Client: The target is an anti-sigma-factor from Gammaproteobacteria, and the chain shown may be only one domain of it. Target sequence: MDIKRTITECGDLIVKLNGDFDALSVAEIRPDFEAITAEVQQQIILDLRQVGFIDSSGIGAIVFLYKRLKAEGRGLELTGARGQPKQLLELLRIHQVISIR
The starting binder is a nanobody, numbered sequentially along its chain like the target. Starting design: EVQLQESGGGLVQAGGSLRLSCAASGRTFSIKLMGWFRQAPGKEREFVAEIILFVGIRYYADSVKGRFTISRDNAKNTVYLQMNSLKPEDTAVYYCAAITVSEDLGTYWGQGTQVTVSS

Predicted structure:
């Protein structure tokens, strides 16, 4: 899995994931998520446009990030999901807790 | 809070079958997703199978598709993994996972059950 980070003019962090968001990729990107929780951006946008599959470990990583950010008054938004990731997020009703664009 | 308890692991010969069970207890009505992962010695934990509980949609890793079946007992908040045509490469600790989505998002893991497939 590839991860790319961009800071917008407003100071928001966009995190783009490319590949399957499964147990292997979660282990691989954990340091990046830990680093994000220690940074200062008030709003994090996780872009799932190029994620082809997500399992419960991927959902768990999102929950970890959300809870850590929320504890600091920081926000998380999910965007761009399509295919299986979009279907899973909808069926789980993740939007009731985590903002989805 | 949710607690998960796996059972059904053991030693089996190649080509054999096992059925794993994962019983959920505690605040189980907020569970939306349950599934199985496995971890072989020296390897990262990998996805095996998942089921979305109320709609029954199932997902499988390519390596187990056609051999493993995930199913649910609606009355008991229990999921099963039927493992057929077992191979030595299926040897691992198998973990149950659950996602809750209600007033609080939660991720829960069981302690694992060992499956050993001998040649």
């Amino acid at each position: 899995m590839d991860i790319k980070r961009t800071i917008t003019e407003c100071g928001d962090l966009i995190v783009k994931l490319n590949g399957d968001f499964d147990a292997l990729s979660v282990a691989e990107i954990r340091p990046d998520f830990e680093a994000i929780t220690a940074e200062v951006q008030q709003q994090i946008i996780l872009d799932l446009r190029q994620v082809g599959f997500i399992d419960s470990s991927g959902i768990g990583a999102i929950v970890f990030l959300y809870k850590r950010l929320k504890a600091e008054g920081r926000g998380l938004e999910l965007t761009g999901a399509r295919g299986q990731p979009k279907q899973l997020l909808e069926l789980l009703r993740i939007h009731q807790v985590i903002s989805i664009r | 809070e949710v607690q998960l308890q796996e059972s059904g692991g053991g030693l089996v010969q190649a080509g054999g079958s096992l059925r794993l069970s994962c019983a959920a207890s505690g605040r189980t009505f907020s569970i939306k997703l349950m599934g199985w992962f496995r971890q072989a010695p020296g390897k990262e934990r990998e996805f095996v199978a998942e089921i979305i509980l109320f709609v029954g949609i199932r997902y499988y890793a390519d390596s187990v598709k056609g051999r493993f079946t995930i199913s649910r007992d609606n009355a008991k908040n229990t999921v099963y993994l039927q493992m057929n045509s077992l191979k030595p490469e299926d040897t691992a600790v198998y973990y149950c996972a659950a996602i809750t989505v209600s007033e609080d998002l939660g991720t829960y893991w069981g302690q694992g059950t060992q499956v050993t497939v001998s040649s």
What does the site look like?

Consultant: It is mostly helical and largely greasy. Target L88, L91 and L92 form one hydrophobic patch, and V63, I94 and V97 form another. Between them runs a strip of small residues, S56, S57 and G60. D55 adds negative charge at one edge, while K67 and R93 add positive charge. The nanobody covers this with all three CDRs and some framework residues. Every structure and binding outcome we discuss is computed by a prediction model, not measured.

Client: Start with K32Q, in CDR1. K32 rests against target L92. Can this substitution be regarded as beneficial for engagement of the target?

Consultant: No, it is predicted to be strongly detrimental, so K32 stays. Q32 still packs against L92, though neighbouring L33 loses its contact with L88. Glutamine gives up lysine's positive charge, but the contacts don't show why that should cost so much.

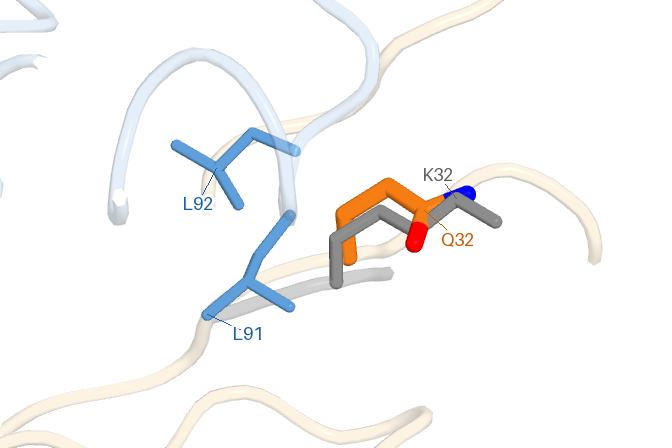
K32Q, with the old side chain in gray, the new one in orange and target residues L91 and L92 in blue. Dashes in these pictures mark polar contacts in a single prediction; the discussion ignores those that don't recur across predictions.

Client: Next is Y59W, in CDR2. Y59 packs on target F53 and Q84 and hydrogen-bonds to Q87. Verdict on Y59W?

Consultant: Beneficial, by prediction, and W59 is carried forward. W59 keeps F53 and Q84 and adds L88, while the hydrogen bond to Q87 disappears. The likely reason is that tryptophan's larger aromatic surface suits this greasy edge, enough to outweigh the lost bond. K32 and V101 also loosen their hold on L92.

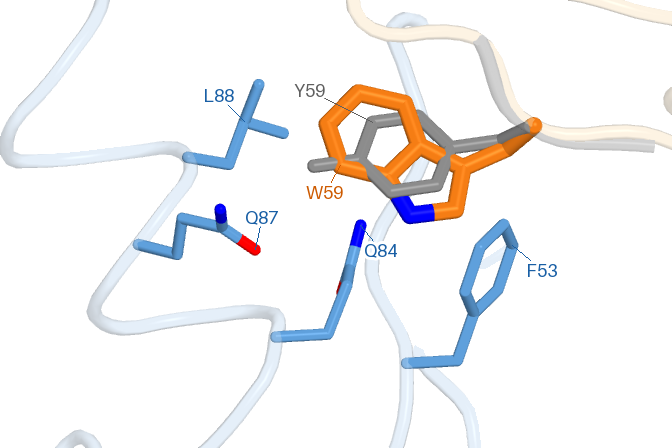
Y59W beside target residues F53, Q84, Q87 and L88.

Client: Now E50L, also in CDR2. E50 packs on target D55 and S56 and hydrogen-bonds to S56, including its backbone. Is E50L expected to increase the affinity of the binder for the target?

Consultant: No; a large decrease is expected, and E50 is kept. L50 only grazes D55 and has no hydrogen bond to S56. Leucine's side chain cannot hydrogen-bond, which probably leaves this polar spot unsatisfied.

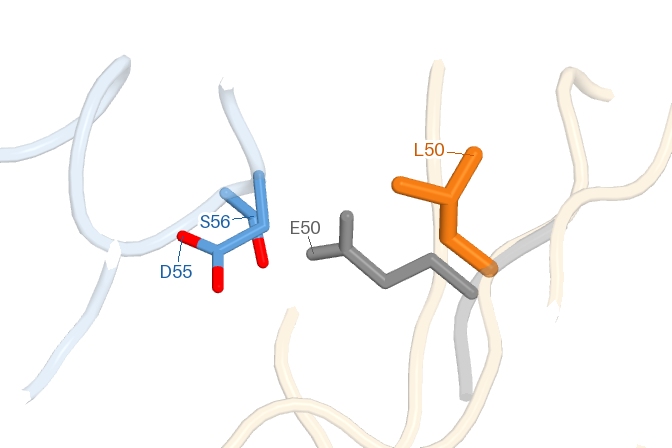
E50L beside target residues D55 and S56.

Client: What about G106F, in CDR3? G106 makes only slight contact with target K67. Does it strengthen the binding of the binder to the target?

Consultant: No, binding is predicted to get weaker, so G106 remains. F106 gains no real hold on K67. Elsewhere K32 regains L92 and L105 reaches I94, but T107 loses G60. A bulky ring replacing a glycine may disturb the loop around it.

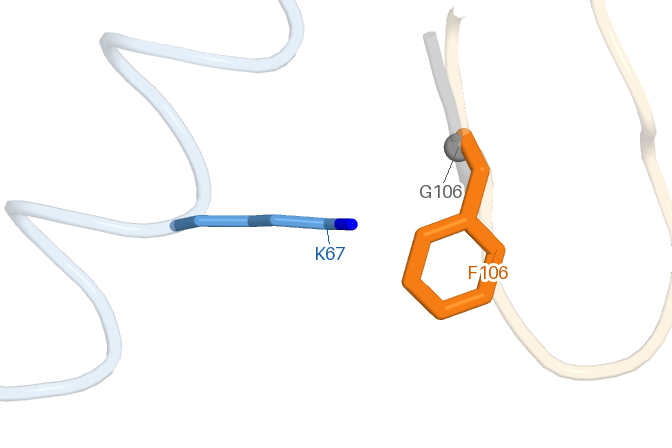
G106F beside target residue K67.

Client: Then I99A, in CDR3. I99 packs on target S56 and I59. Can it be regarded as beneficial for engagement of the target?

Consultant: No, the model rates it detrimental, and I99 stays. A99 loses both of those contacts and touches L92 instead. L33 also loses S56, and F37 loses S57, although V101 and T107 pick up contacts. Alanine is probably too small to fill the space isoleucine occupied.

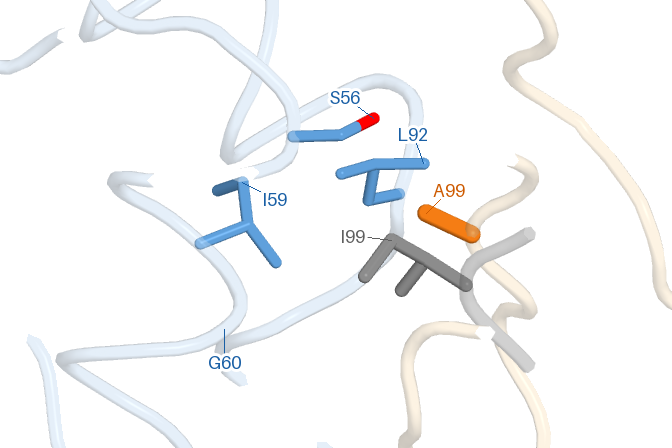
I99A beside target residues S56, I59, G60 and L92.

Client: Back to CDR1 with K32R. In the best design so far, K32 makes only light contact with target L92. Verdict on K32R?

Consultant: Detrimental, by prediction; K32 stays. Yet R32 gains contacts: it packs on L92 and hydrogen-bonds to the backbone of L91. It also sits near target R93, and that crowding of like charges may offset the gains. More contact does not guarantee a better mutant.

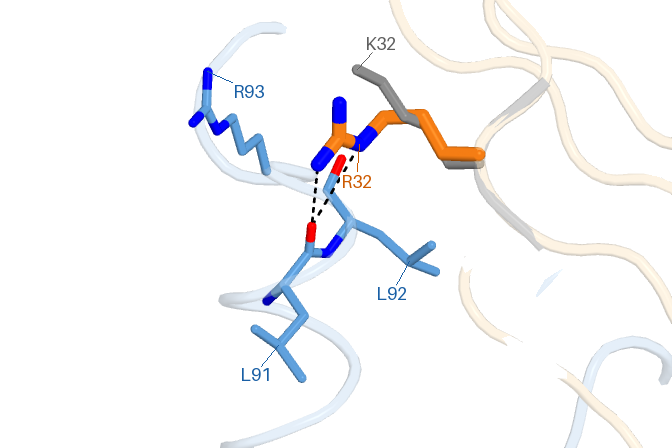
K32R beside target residues L91, L92 and R93.

Client: V101I is a small step in size, in CDR3. V101 lightly touches target L92, R93 and I94. Is V101I expected to increase the affinity of the binder for the target?

Consultant: No; a decrease is expected, and V101 is retained. I101 packs more firmly on L92, but E50 loses its packing on S56 and one of its hydrogen bonds there. The extra bulk possibly shifts the binder enough to loosen that polar contact.

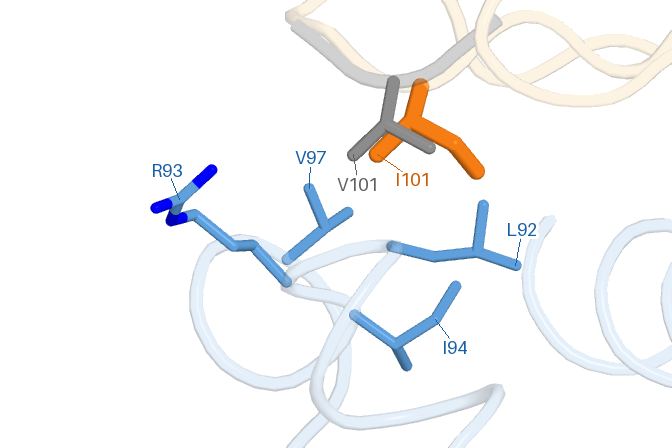
V101I beside target residues L92, R93, I94 and V97.

Client: E50K reverses the charge in CDR2. E50 still packs on target D55 and S56 and hydrogen-bonds to S56. Does E50K strengthen the binding of the binder to the target?

Consultant: No, predicted binding gets much weaker, so E50 stays. The model cannot settle on a position for this mutant, so there are no new contacts to trust. Lysine is longer and oppositely charged, and apparently cannot stand in for glutamate here, even with D55 nearby.

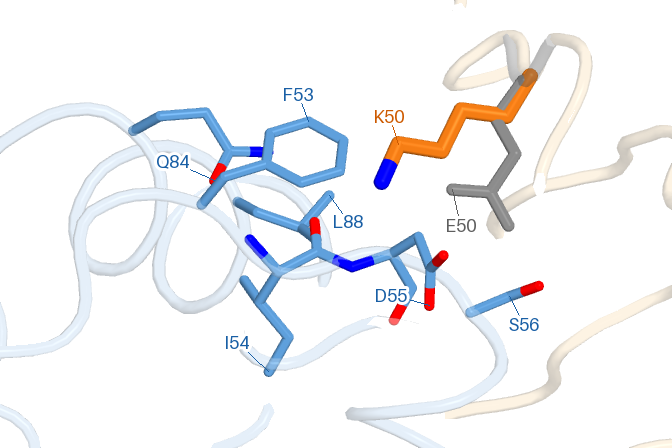
E50K laid onto the earlier design's pose, with target residues F53, I54, D55, S56, Q84 and L88.

Client: I52F puts an aromatic ring in CDR2. I52 packs on target L88 and L91. Can it be regarded as beneficial for engagement of the target?

Consultant: No, it is predicted to be detrimental, and I52 is kept. F52 holds L88 and L91 and adds L92, but L33 loses S56 and L88. The larger ring probably crowds its neighbour on the same patch.

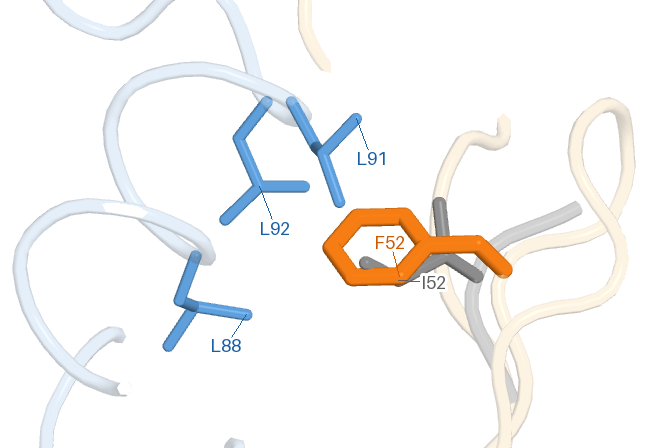
I52F beside target residues L88, L91 and L92.

Client: L105V trims a CDR3 side chain. L105 packs on target V63, V97 and I98, and its backbone hydrogen-bonds to K67. Verdict on L105V?

Consultant: Beneficial, by prediction, and V105 joins W59 in the best design so far. V105 keeps V63, V97 and the backbone bond, and trades I98 for I94. Neighbouring D104 now forms a salt bridge with target K67. The smaller side chain may let the loop settle closer, though the model can't separate that from the salt bridge's effect.

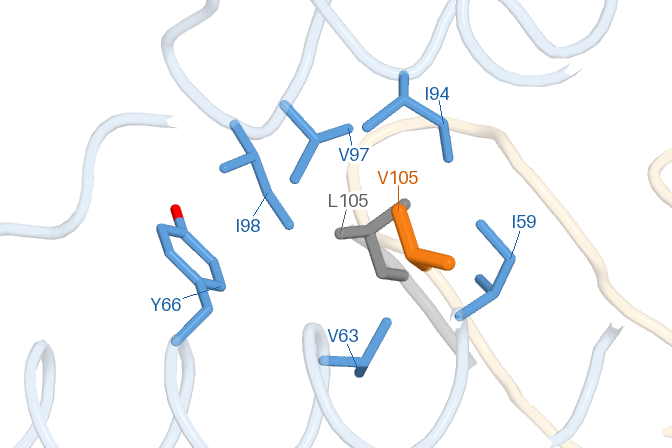
L105V beside target residues I59, V63, Y66, I94, V97 and I98.

Client: F29S is in CDR1, where F29 has no steady contact with the target. Is F29S expected to increase the affinity of the binder for the target?

Consultant: No; no real change is expected, and F29 stays. S29 doesn't reach the target either. With no contact to gain or lose, a flat result is unsurprising.

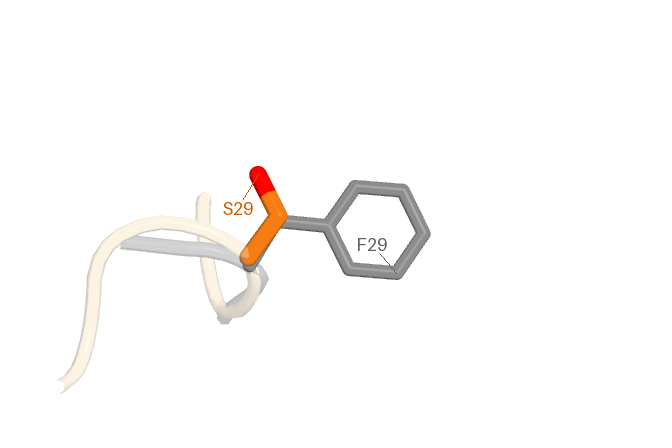
F29S, with no target residue close enough to be drawn.

Client: Let's revisit K32Q, now alongside W59 and V105. K32 only brushes target L92. Does K32Q strengthen the binding of the binder to the target?

Consultant: No, binding is again predicted to get much weaker, and K32 stays. Q32 brushes L92 just as lightly, and V101 even packs on it. Lost charge is again a possible factor, but the contacts don't account for the drop.

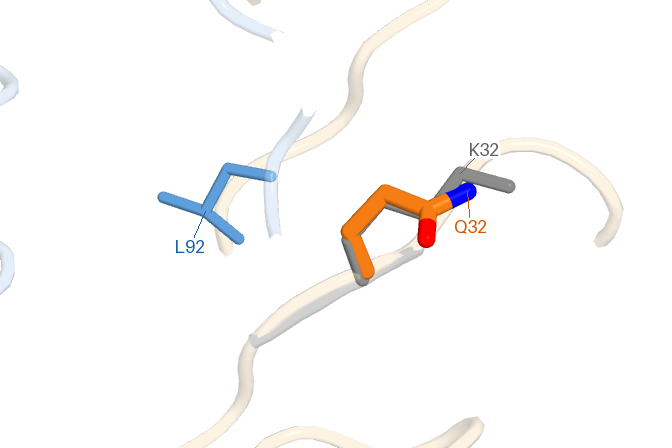
K32Q in the later design, beside target residue L92.

Client: E103D shortens an acidic side chain in CDR3. E103 makes only passing contact with target V97. Can it be regarded as beneficial for engagement of the target?

Consultant: No, it is predicted to be inconsequential, so E103 is kept. D103 has the same faint contact with V97. The charge is unchanged and little was resting on this side chain.

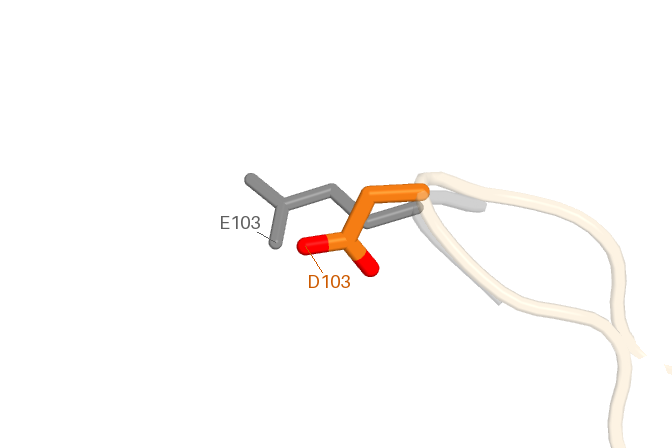
E103D, with no target residue close enough to be drawn.

Client: E50N keeps CDR2 polar at this position but drops the charge. E50 packs on target D55 and S56 and hydrogen-bonds to S56. Verdict on E50N?

Consultant: Detrimental, by prediction, and by a wide margin; E50 stays. Again the model finds no position it trusts, so no new contacts can be described. Asparagine is polar but shorter and uncharged, so polarity alone seems not to be enough.

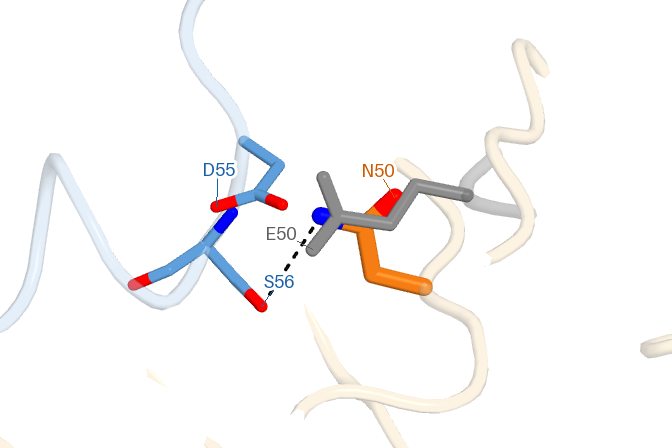
E50N beside target residues D55 and S56.

Client: One more at CDR1: K32H. K32 makes slight contact with target L92. Is K32H expected to increase the affinity of the binder for the target?

Consultant: No; a large decrease is expected, and K32 remains. H32 lightly touches both L91 and L92, while the salt bridge between D104 and target K67 is lost. That loss may contribute, but nothing in the contacts shows how position 32 would cause it.

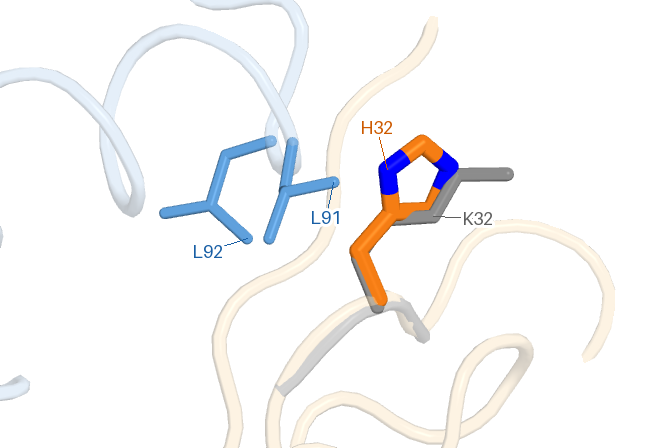
K32H beside target residues L91 and L92.

Client: A97Y places a large residue at the base of CDR3. A97 barely meets target S56. Does A97Y strengthen the binding of the binder to the target?

Consultant: No, predicted binding gets much weaker, so A97 is kept. Y97 does pack on S56, but F37 loses A23 and D55, and L33 loses L88. Tyrosine is probably too big for this spot and pushes its neighbours off their contacts.

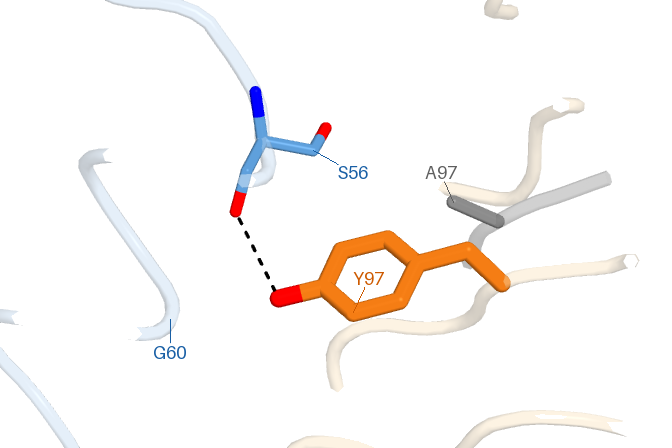
A97Y beside target residues S56 and G60.

Client: T107L swaps a polar CDR3 residue for a greasy one. T107 packs on target G60. Can it be regarded as beneficial for engagement of the target?

Consultant: Yes, it is predicted to be beneficial, and L107 is carried forward with W59 and V105. L107 keeps G60 and adds S56, at the cost of F37's contact with S57. A larger, more hydrophobic side chain likely covers these small residues better.

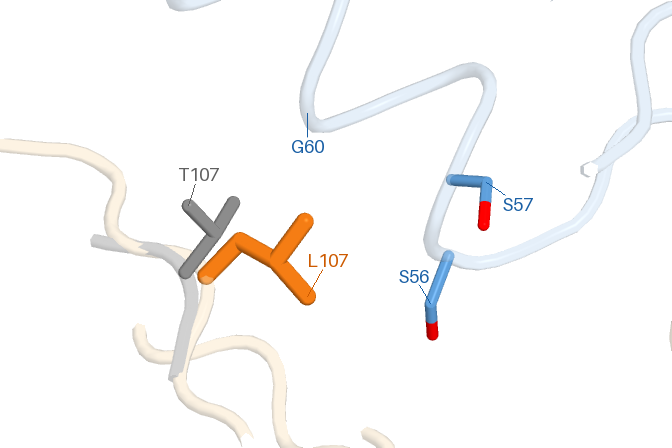
T107L beside target residues S56, S57 and G60.

Client: V101L tries another larger residue in CDR3. V101 lightly touches target L92, R93 and I94. Verdict on V101L?

Consultant: Detrimental, by prediction, and strongly so; V101 stays. L101 packs on L92 and I94, but E50 again loses packing and a hydrogen bond at S56, and V105 loses I94. As with isoleucine, added bulk here seems to be paid for at E50.

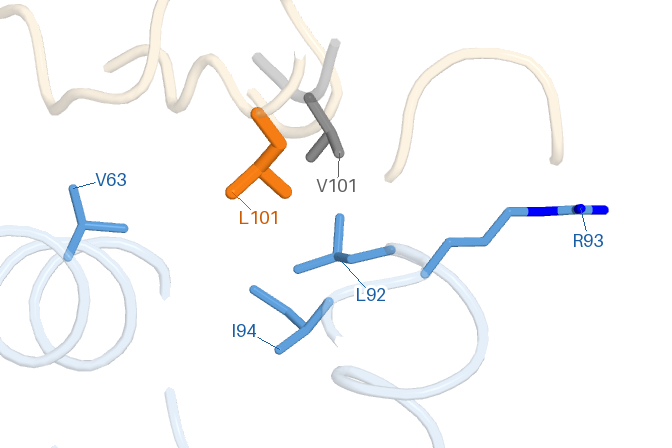
V101L beside target residues V63, L92, R93 and I94.

Client: So which design finishes as the best?

Consultant: The one combining Y59W, L105V and T107L, predicted to be far better than the start. Final design: EVQLQESGGGLVQAGGSLRLSCAASGRTFSIKLMGWFRQAPGKEREFVAEIILFVGIRWYADSVKGRFTISRDNAKNTVYLQMNSLKPEDTAVYYCAAITVSEDVGLYWGQGTQVTVSS

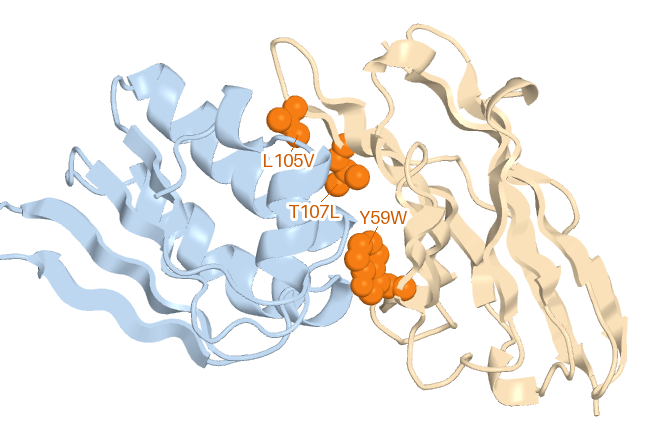
The whole final complex, with the target in pale blue, the binder in pale orange and the side chains changed from the start as orange spheres.

Client: What, then, does this target want from a binder?

Consultant: The predictions favor a greasy surface anchored by a few exact polar contacts. At 50, keep glutamate for target S56: leucine, lysine and asparagine all fare far worse. At 59, a broad aromatic suits F53, Q84 and L88, and tryptophan is favored over tyrosine. At 52, isoleucine fits L88 and L91 better than phenylalanine does.

In CDR3, isoleucine at 99 fills space by S56 and I59 that alanine leaves empty. Valine at 105 suits V63, I94 and V97, with D104 beside it pairing with K67. Leucine at 107 covers S56 and G60 better than threonine.

Avoid bulk at 97, 101 and 106, where larger residues gain little or disturb contacts nearby. Keep lysine at 32: glutamine, arginine and histidine all do worse, for reasons the contacts leave unclear. Positions 29 and 103 look tolerant of the changes tried. L33, F37 and F47 also line the predicted interface, but they are untested here, so their value is inferred from contacts alone.